# Designing a minibinder against a DUF4440 domain-containing protein

The target was a DUF4440 domain-containing protein from Pseudoroseomonas aestuarii.

Target sequence: MPRIVGRPRRHGQPAGLCGPHRNTLLYQNMLHPREAPMRDAAARQAMDEVNRIFEEQVVGQGRFEALDQVYTRDALILPPGGEAVQGLEAIRAFWQQAARSLGVTACRLRPFETTILGEMACEVARGEIVTGSATIPIQYVVLWKCGDGGWKWHRDIWNTSA

Starting binder sequence: DDDDDELKREIKVAIAVLQFMMAILPYLIKRLPRALASGDPDDPEEIAKLAKAIAKALKAIAKQMKKLKKLVKKYAKRRRRR

Structure prediction before any mutation:
Amino acid sequence: MPRIVGRPRRHGQPAGLCGPHRNTLLYQNMLHPREAPMRDAAARQAMDEVNRIFEEQVVGQGRFEALDQVYTRDALILPPGGEAVQGLEAIRAFWQQAARSLGVTACRLRPFETTILGEMACEVARGEIVTGSATIPIQYVVLWKCGDGGWKWHRDIWNTSA
Amino acid sequence: DDDDDELKREIKVAIAVLQFMMAILPYLIKRLPRALASGDPDDPEEIAKLAKAIAKALKAIAKQMKKLKKLVKKYAKRRRRR
Repeated sequence: MPRIVGRPRRHGQPAGLCGPHRNTLLYQNMLHPREAPMRDAAARQAMDEVNRIFEEQVVGQGRFEALDQVYTRDALILPPGGEAVQGLEAIRAFWQQAARSLGVTACRLRPFETTILGEMACEVARGEIVTGSATIPIQYVVLWKCGDGGWKWHRDIWNTSA
Repeated sequence: DDDDDELKREIKVAIAVLQFMMAILPYLIKRLPRALASGDPDDPEEIAKLAKAIAKALKAIAKQMKKLKKLVKKYAKRRRRR
């Protein structure tokens, strides 16, 4: 049926068309491959800055209040062999106690696989924790979430590596 | 009680930290036999660094256990008053 409305903005404003669904974000990424790599690169760059805040400000400078820029407020961490630690306040207490107790002087995060799907991302990485004279290799997975405050760590699981 | 809940949360965090520290220790200990078996001229220096790192980790674990013990005693004491 032809529309009489014409097209004040040219019918290109398909008023009768459905709005985007949540699954549409994944589908749109598949339809516009040129834009997805540029969007992913910008996201990876933002995620690298968050990782840098953890390495430099939190661990390097002992500024544990900077964890507000790293973790989501309702984040959860899964430390090796232990119980989950839920929520930003408990996570801050965890890192402050762990870093102080172990004598951590540096931490290095080296992502080698990143999968970005809309406002979520999965990062797989190697890393190191430097304690006194020992360097302890770790491996980790972080589920990222992008919200009003940008990209942050939402779920964080790690273990020592052989 | 809010004070009891806060103390429970402190105990849970202290346990998680202890468990993380204990997960590091087997990694360090496993390296001692490897260093001894290598025959490398730098083996004595590497063994000394590993032994020092293990000793430091054990001291840190002992301190964390002492902290946990104090928190548990404080929690138990508050429960008895009720």

All structures and binding effects described here were computed, and confirming them would take experiments.

## Mutant 1

Ile24→Met, in the binder's first helix, weakened predicted binding relative to the starting design. Both side chains lay against target Leu102 and Ile136, so the contacts alone did not explain the loss. Flexible methionine may have fitted this hydrophobic patch less well than a compact, β-branched residue. The starting sequence remained the working design.

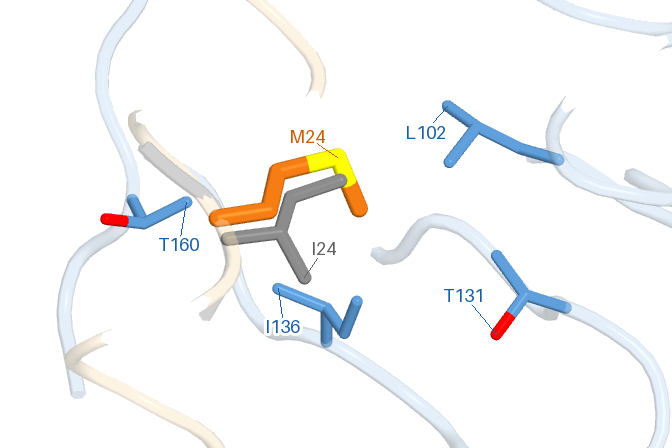
Ile24→Met beside target Leu102 and Ile136, with the old side chain gray, the new one orange and target residues blue. The close-ups each come from a single predicted structure, whose polar contacts are dashed; the text follows the consensus of the predictions, so the two can differ.

## Mutant 2

Given Ile15→Lys, binding was expected to improve. The isoleucine, on the first helix, had made no lasting contact with the target, whereas lysine reached target Glu83 and formed a salt bridge. Placing a positive charge beside this acidic loop residue probably accounted for the gain. The mutant became the working design.

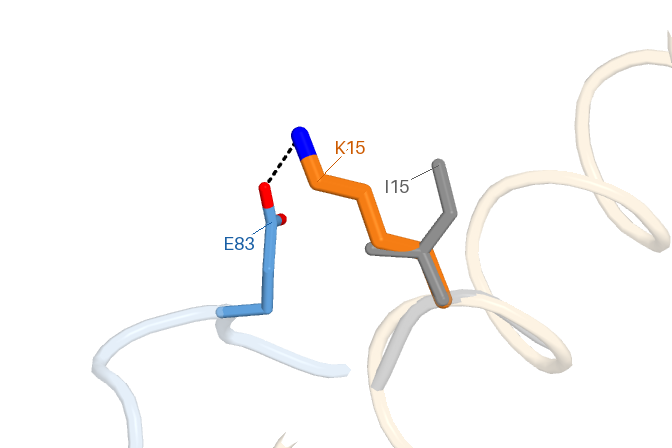
Ile15→Lys with target Glu83.

## Mutant 3

With Ala14→Pro/Lys15→Arg/Phe20→Tyr/Arg34→Lys, predicted binding suffered severely, and the binder could not be placed reliably on the target. Binder Phe20 had occupied a hydrophobic pocket formed by target Pro80, Phe94, Ala98, Leu102, Ile129 and Trp158, where a tyrosine hydroxyl might lack a partner. Proline at 14 could also have distorted the first helix. Either seemed a likelier cause than the charge-preserving replacements, but none was tested alone.

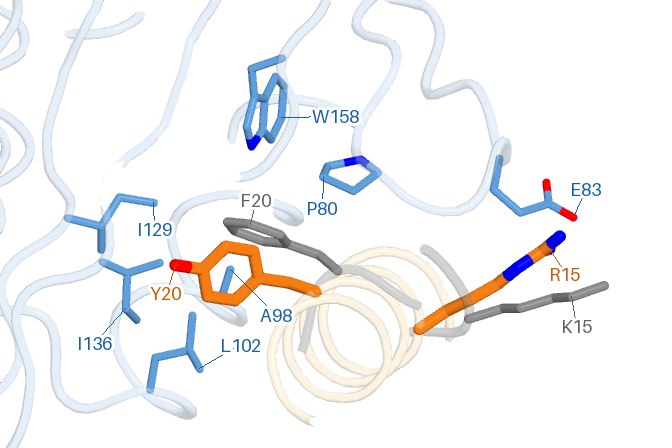
Phe20→Tyr and Lys15→Arg laid onto the earlier pose, with target Pro80, Glu83, Leu102 and Trp158.

## Mutant 4

The Met21→Val/Ile24→Val/Lys49→Arg/Gln64→Arg mutant was predicted to bind more tightly than the working design. Binder Val21 kept methionine's contact with target Leu102 but gave up Ser101, and Val24 still met target Leu102 and Ile136. On the second helix, Arg64 hydrogen-bonded to target Gln97, where glutamine had bonded to Ser101, while Arg49 only grazed target Ser133, as lysine had. Binder Tyr27 lost its contact with target Ala162.

Compact valines may have suited the hydrophobic surface, and arginine's reach may have helped, but the credit could not be divided. All four replacements entered the working design.

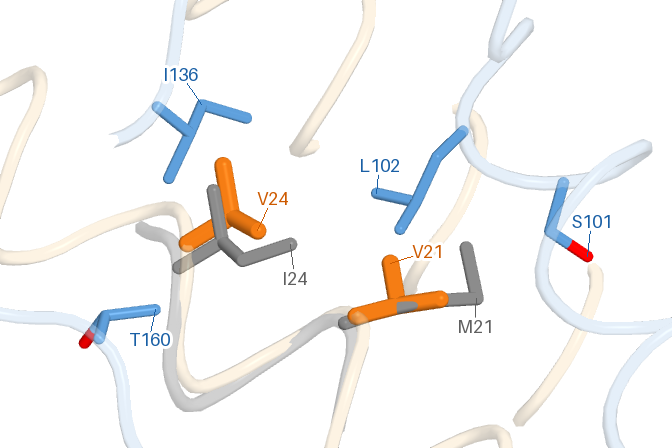
Ile24→Val and Met21→Val with target Ser101, Leu102 and Ile136.

## Mutant 5

Arg9→Lys/Lys15→Met/Tyr27→Gln/Arg64→Asn greatly destabilized the modelled complex, leaving no dependable binding arrangement. Each original residue had engaged the target: Arg9 formed a salt bridge with Glu89, Lys15 lay against Glu83, Tyr27 covered Ile136 and Pro137, and Arg64 bonded to Gln97. Losing charge, reach and an aromatic ring together may have loosened several parts of the interface.

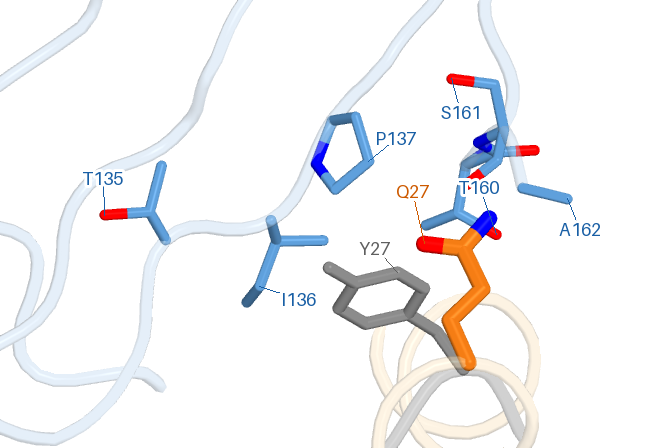
Tyr27→Gln laid onto the earlier pose, with target Ile136 and Pro137.

## Mutant 6

Ala16→Lys/Phe20→Asp/Ala23→Glu/Leu28→Gln left predicted binding far weaker than that of the working design, with no credible placement of the binder. Its Ala16 had fitted against target Glu83 and Phe94, and its Ala23 against target Pro80. The mutant put long, charged side chains at both sites and a carboxylate in place of the pocket-filling ring, probably incurring both crowding and the cost of burying charge. Binder Leu28 had only skimmed target Ala134.

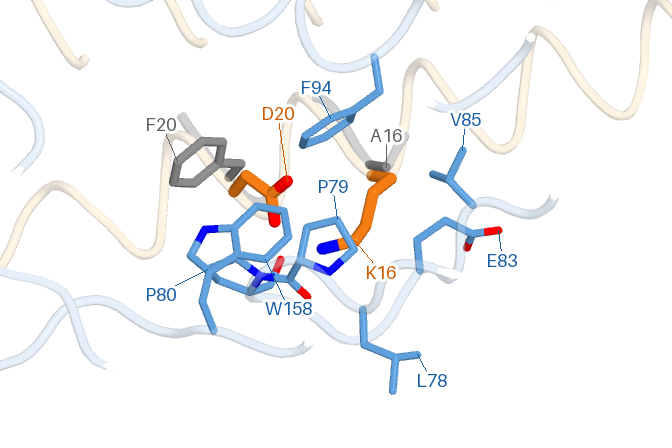
Phe20→Asp and Ala16→Lys laid onto the earlier pose, with target Pro80, Glu83, Phe94 and Trp158.

## Mutant 7

Given Tyr27→His, binding was expected to stay about the same. Histidine rested on target Ile136 and Pro137 just as tyrosine had, suggesting that a smaller flat ring could serve this strand surface. The working design kept tyrosine.

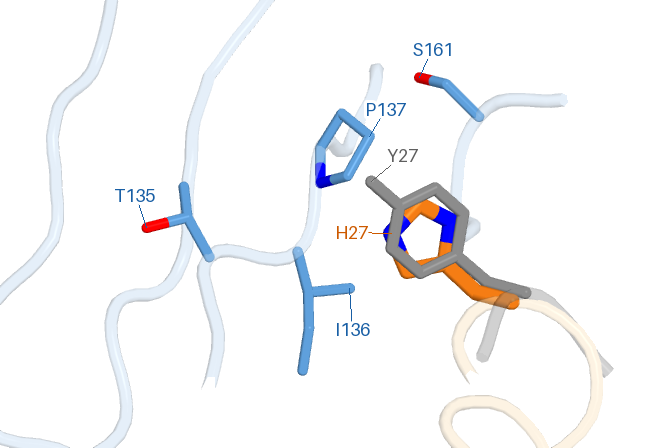
Tyr27→His with target Ile136 and Pro137.

## Mutant 8

Predicted binding fell sharply with Gln19→Glu/Phe20→Ser/Arg31→Ile/Arg64→His, and the binder's position became uncertain. Serine was presumably too small and polar to fill the pocket. Binder Gln19 had touched target Gly81 and hydrogen-bonded to the backbone of Glu83, so glutamate there risked repulsion from that acidic residue. Histidine at 64 may have fallen short of target Gln97, while binder Arg31 had no stable contact to lose.

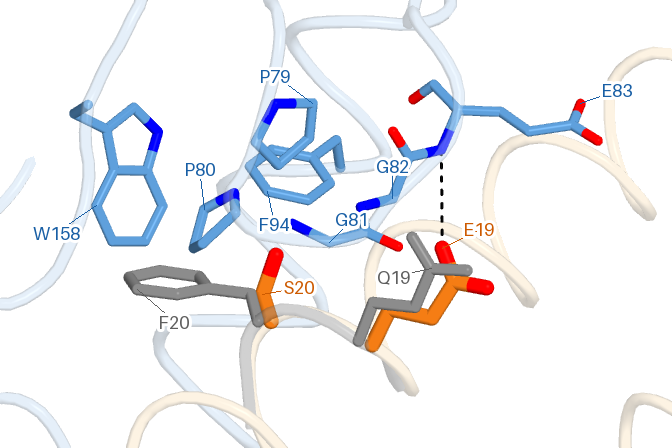
Phe20→Ser and Gln19→Glu with target Gly81, Glu83, Phe94 and Trp158.

## Mutant 9

The Gln19→Gly mutant was predicted to bind about as tightly as the working design. Glycine lost the hydrogen bond to the target Glu83 backbone and only brushed Pro80 and Gly81. However, binder Phe20 gained a backbone-to-backbone hydrogen bond with target Pro80 and a contact with Trp95, which may have compensated. Glutamine was retained, although it appeared dispensable.

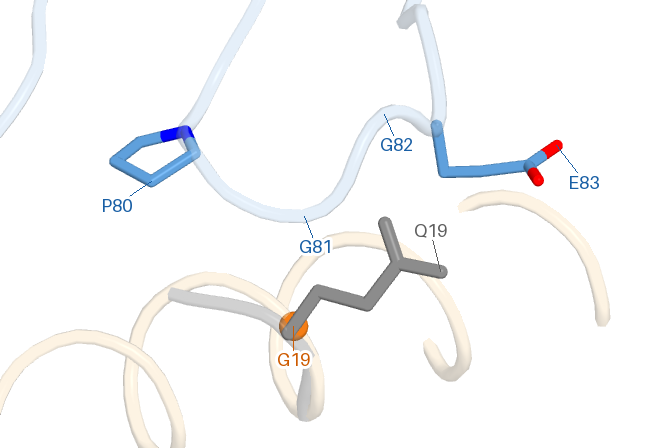
Gln19→Gly with target Pro80, Gly81 and Glu83.

## Mutant 10

Lys73→Arg left the computed stability of the complex essentially unchanged. Neither residue at this second-helix position made sustained contact with the target, and the charge was conserved. Lysine stayed in the working design.

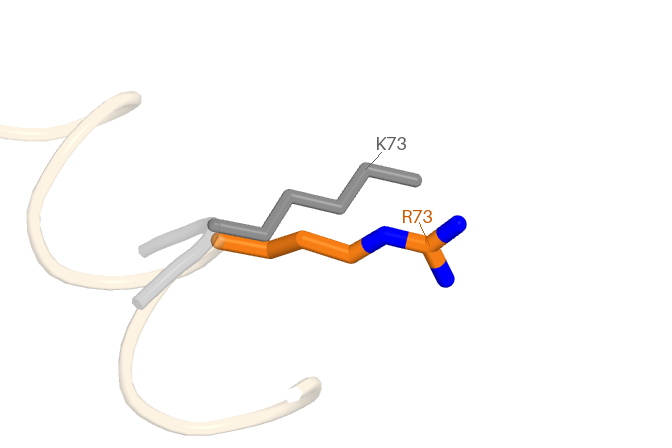
Lys73→Arg, with no target residue near enough to be drawn.

## Mutant 11

Val13→Ile/Ala16→Val/Val17→Tyr/Phe20→Arg greatly weakened predicted binding, and no trustworthy complex emerged. Binder Val13 had fitted against target Ala90, Ala93 and Phe94, Ala16 against Glu83 and Phe94, and Val17 against Phe94, Gln97 and Ala98. Enlarging all three may have pushed the binder away from the target helix, while arginine brought a charge to the hydrophobic pocket.

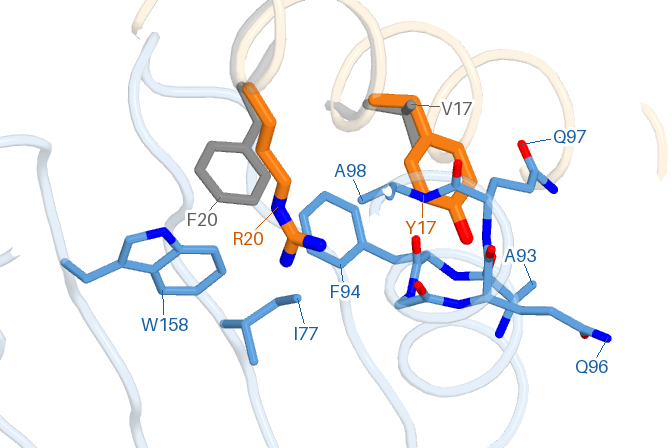
Phe20→Arg and Val17→Tyr laid onto the earlier pose, with target Phe94, Gln97, Ala98 and Trp158.

## Mutant 12

Given Leu28→Phe, binding was expected to diminish. Leucine, on the first helix, had scarcely reached target Ala134, whereas the ring pressed against both Ala134 and Ile136. Meanwhile, Ala53 on the binder's second helix lost its contact with target Ser133. The added bulk may have shifted the neighbouring packing at a cost greater than the gain, and leucine was kept.

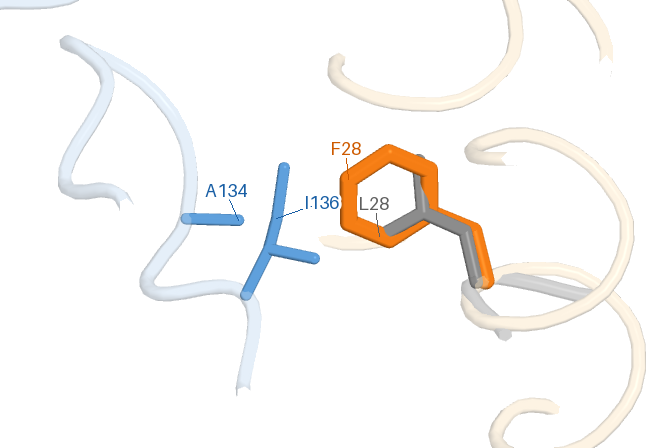
Leu28→Phe with target Ala134 and Ile136.

## Mutant 13

Under Lys12→Ile/Phe20→Leu/Ala53→Leu/Arg64→Ser, predicted binding suffered heavily. Binder Leu20 reached target Pro80 and Leu102 but no longer Phe94, Ala98, Ile129 or Trp158, suggesting that a smaller hydrophobic residue underfilled the pocket. Ser64 lost the bond to target Gln97, Leu53 met target Gly132 and Ala134 instead of Ser133, and position 12 remained peripheral.

Binder Ala16 and Gln19 also lost their hold on target Glu83. New contacts from binder Ala60 to target Ser101 and binder Lys67 to target Gln97 evidently did not compensate.

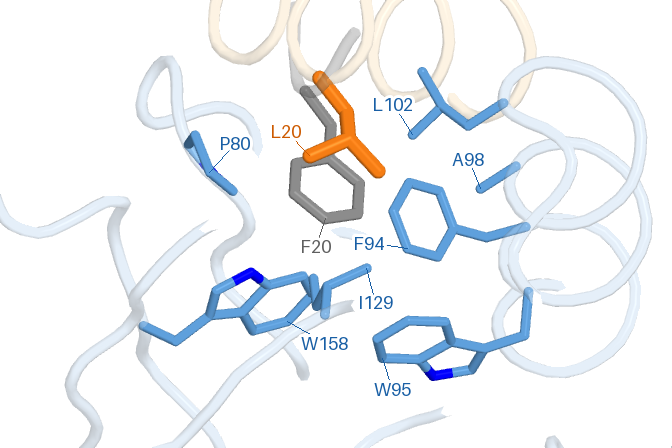
Phe20→Leu with target Pro80, Phe94, Leu102, Ile129 and Trp158.

## Mutant 14

The Val17→Thr/Phe20→Val/Val21→Glu/Ala53→Leu mutant was predicted to bind far less tightly than the working design and had no well-defined placement. Valine at 20 probably left much of the pocket empty. Threonine added a hydroxyl where binder Val17 had met target Phe94 and Ala98, and glutamate put a charge where binder Val21 had met target Leu102. Leucine added bulk near target Ser133. The individual costs could not be separated.

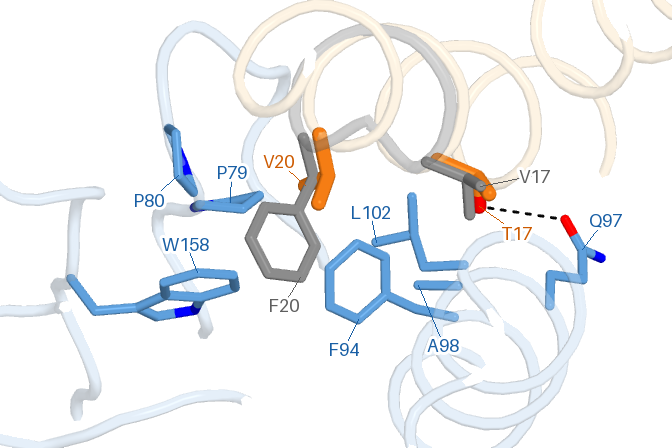
Phe20→Val and Val17→Thr with target Phe94, Ala98, Leu102 and Trp158.

## Mutant 15

Lys12→Glu/Lys15→His/Gln19→Asp/Arg31→Glu strongly destabilized the predicted complex, and the binder found no convincing position even with Phe20 intact. Binder residues 12, 15 and 19 had all lain near target Glu83. Removing both lysines and introducing two acids there probably turned attraction into repulsion. The charge reversal at 31 fell outside the steady contacts.

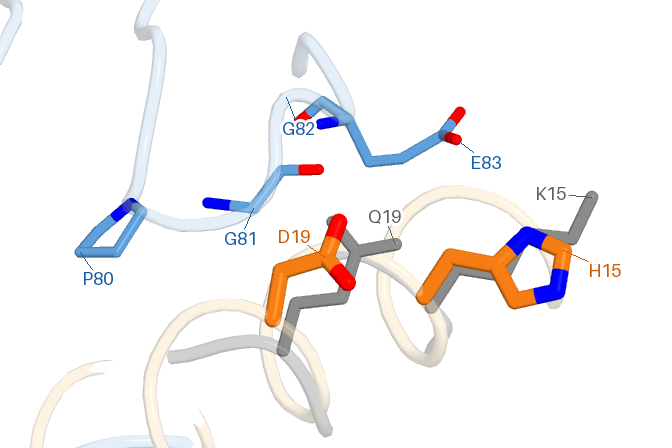
Gln19→Asp and Lys15→His laid onto the earlier pose, with target Gly81 and Glu83.

## Mutant 16

Arg31→Leu left predicted binding about level with that of the working design. Neither side chain at this first-helix position held a contact with the target, so its positive charge appeared unnecessary. The replacement was not adopted.

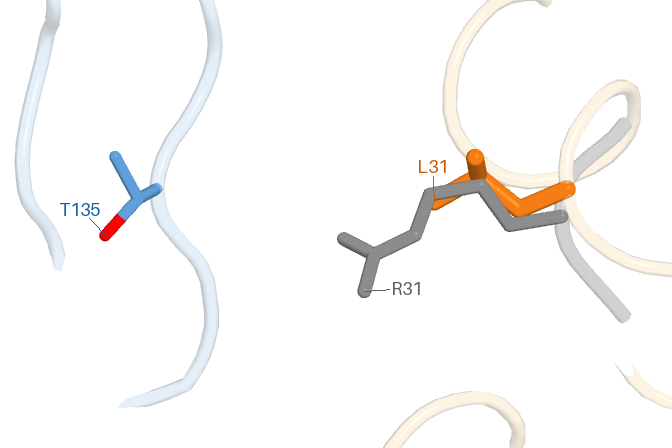
Arg31→Leu with target Thr135.

## Mutant 17

Given Lys12→Arg/Ala16→Gly/Tyr27→His/Arg64→Phe, much weaker binding was expected. Binder Gly16 only grazed target Pro79 and Phe94, where alanine had packed against Glu83 and Phe94. Phe64 touched target Gln97 without a hydrogen bond, His27 kept target Ile136 but traded Pro137 for Thr160, and Arg12 stayed peripheral. Binder Gln19 lost its bond to target Glu83 and Ala53 left target Ser133, although binder Arg49, Lys56 and Ala60 gained contacts with target Ser133, Leu102 and Ser101, respectively.

Since Tyr27→His alone had been neutral, the lost methyl group at 16 and lost hydrogen bond at 64 were likelier causes, though neither was isolated.

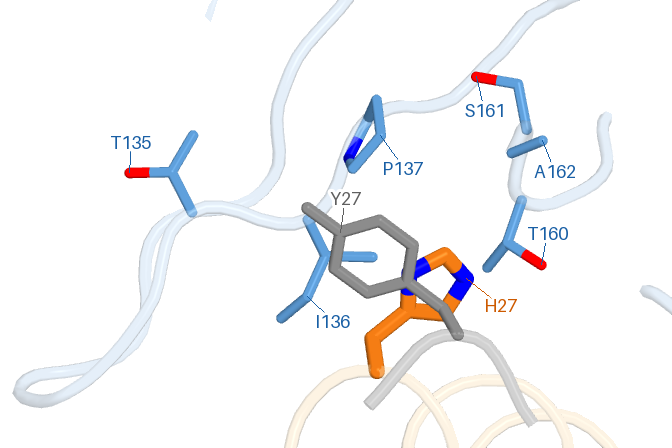
Tyr27→His with target Ile136, Pro137 and Thr160.

## The final design

The best design was mutant 4, which carried Ile15→Lys/Met21→Val/Ile24→Val/Lys49→Arg/Gln64→Arg relative to the start. It was predicted to bind far better than the starting design, through a confidently modelled interface.

Final binder sequence: DDDDDELKREIKVAKAVLQFVMAVLPYLIKRLPRALASGDPDDPEEIARLAKAIAKALKAIAKRMKKLKKLVKKYAKRRRRR

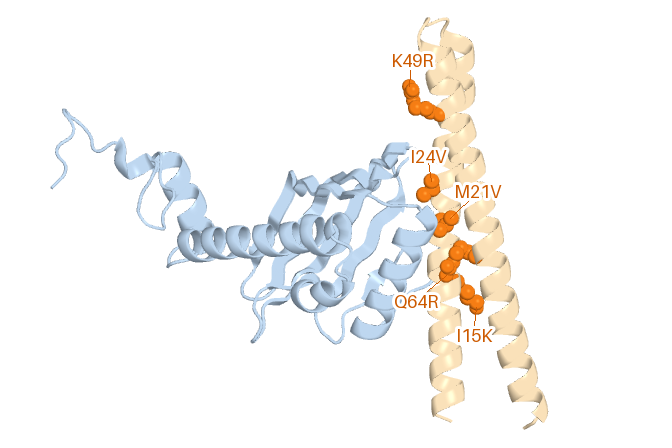
The final complex, with the target pale blue, the binder pale orange and side chains that differ from the start as orange spheres.

## What the target wanted from a binder

The predictions favored a hydrophobic first-helix face centred on binder Phe20, in the pocket lined by target Pro80, Phe94, Ala98, Leu102, Ile129 and Trp158. Every mutant lacking this ring fared far worse, though each carried other replacements too. Around it, the favored binder residues were compact: valines at 13 and 17 against the target helix, valines at 21 and 24 against target Leu102, and alanines at 16 and 23. Either tyrosine or histidine at 27 served to cover target Ile136 and Pro137.

At the edges, the predictions favored binder Lys15 beside target Glu83, the only replacement that helped on its own, although its salt bridge did not persist in the final model. The best design also paired binder Arg9 with target Glu89 and binder Arg64 with target Gln97, neither of which was tested alone. Binder positions 19, 31 and 73 tolerated the single replacements tried.

The predictions argued against methionine at binder position 24 and phenylalanine at 28. Less directly, from combined replacements, they argued against acids near target Glu83, charge or extra bulk on the hydrophobic face, and proline within the first helix.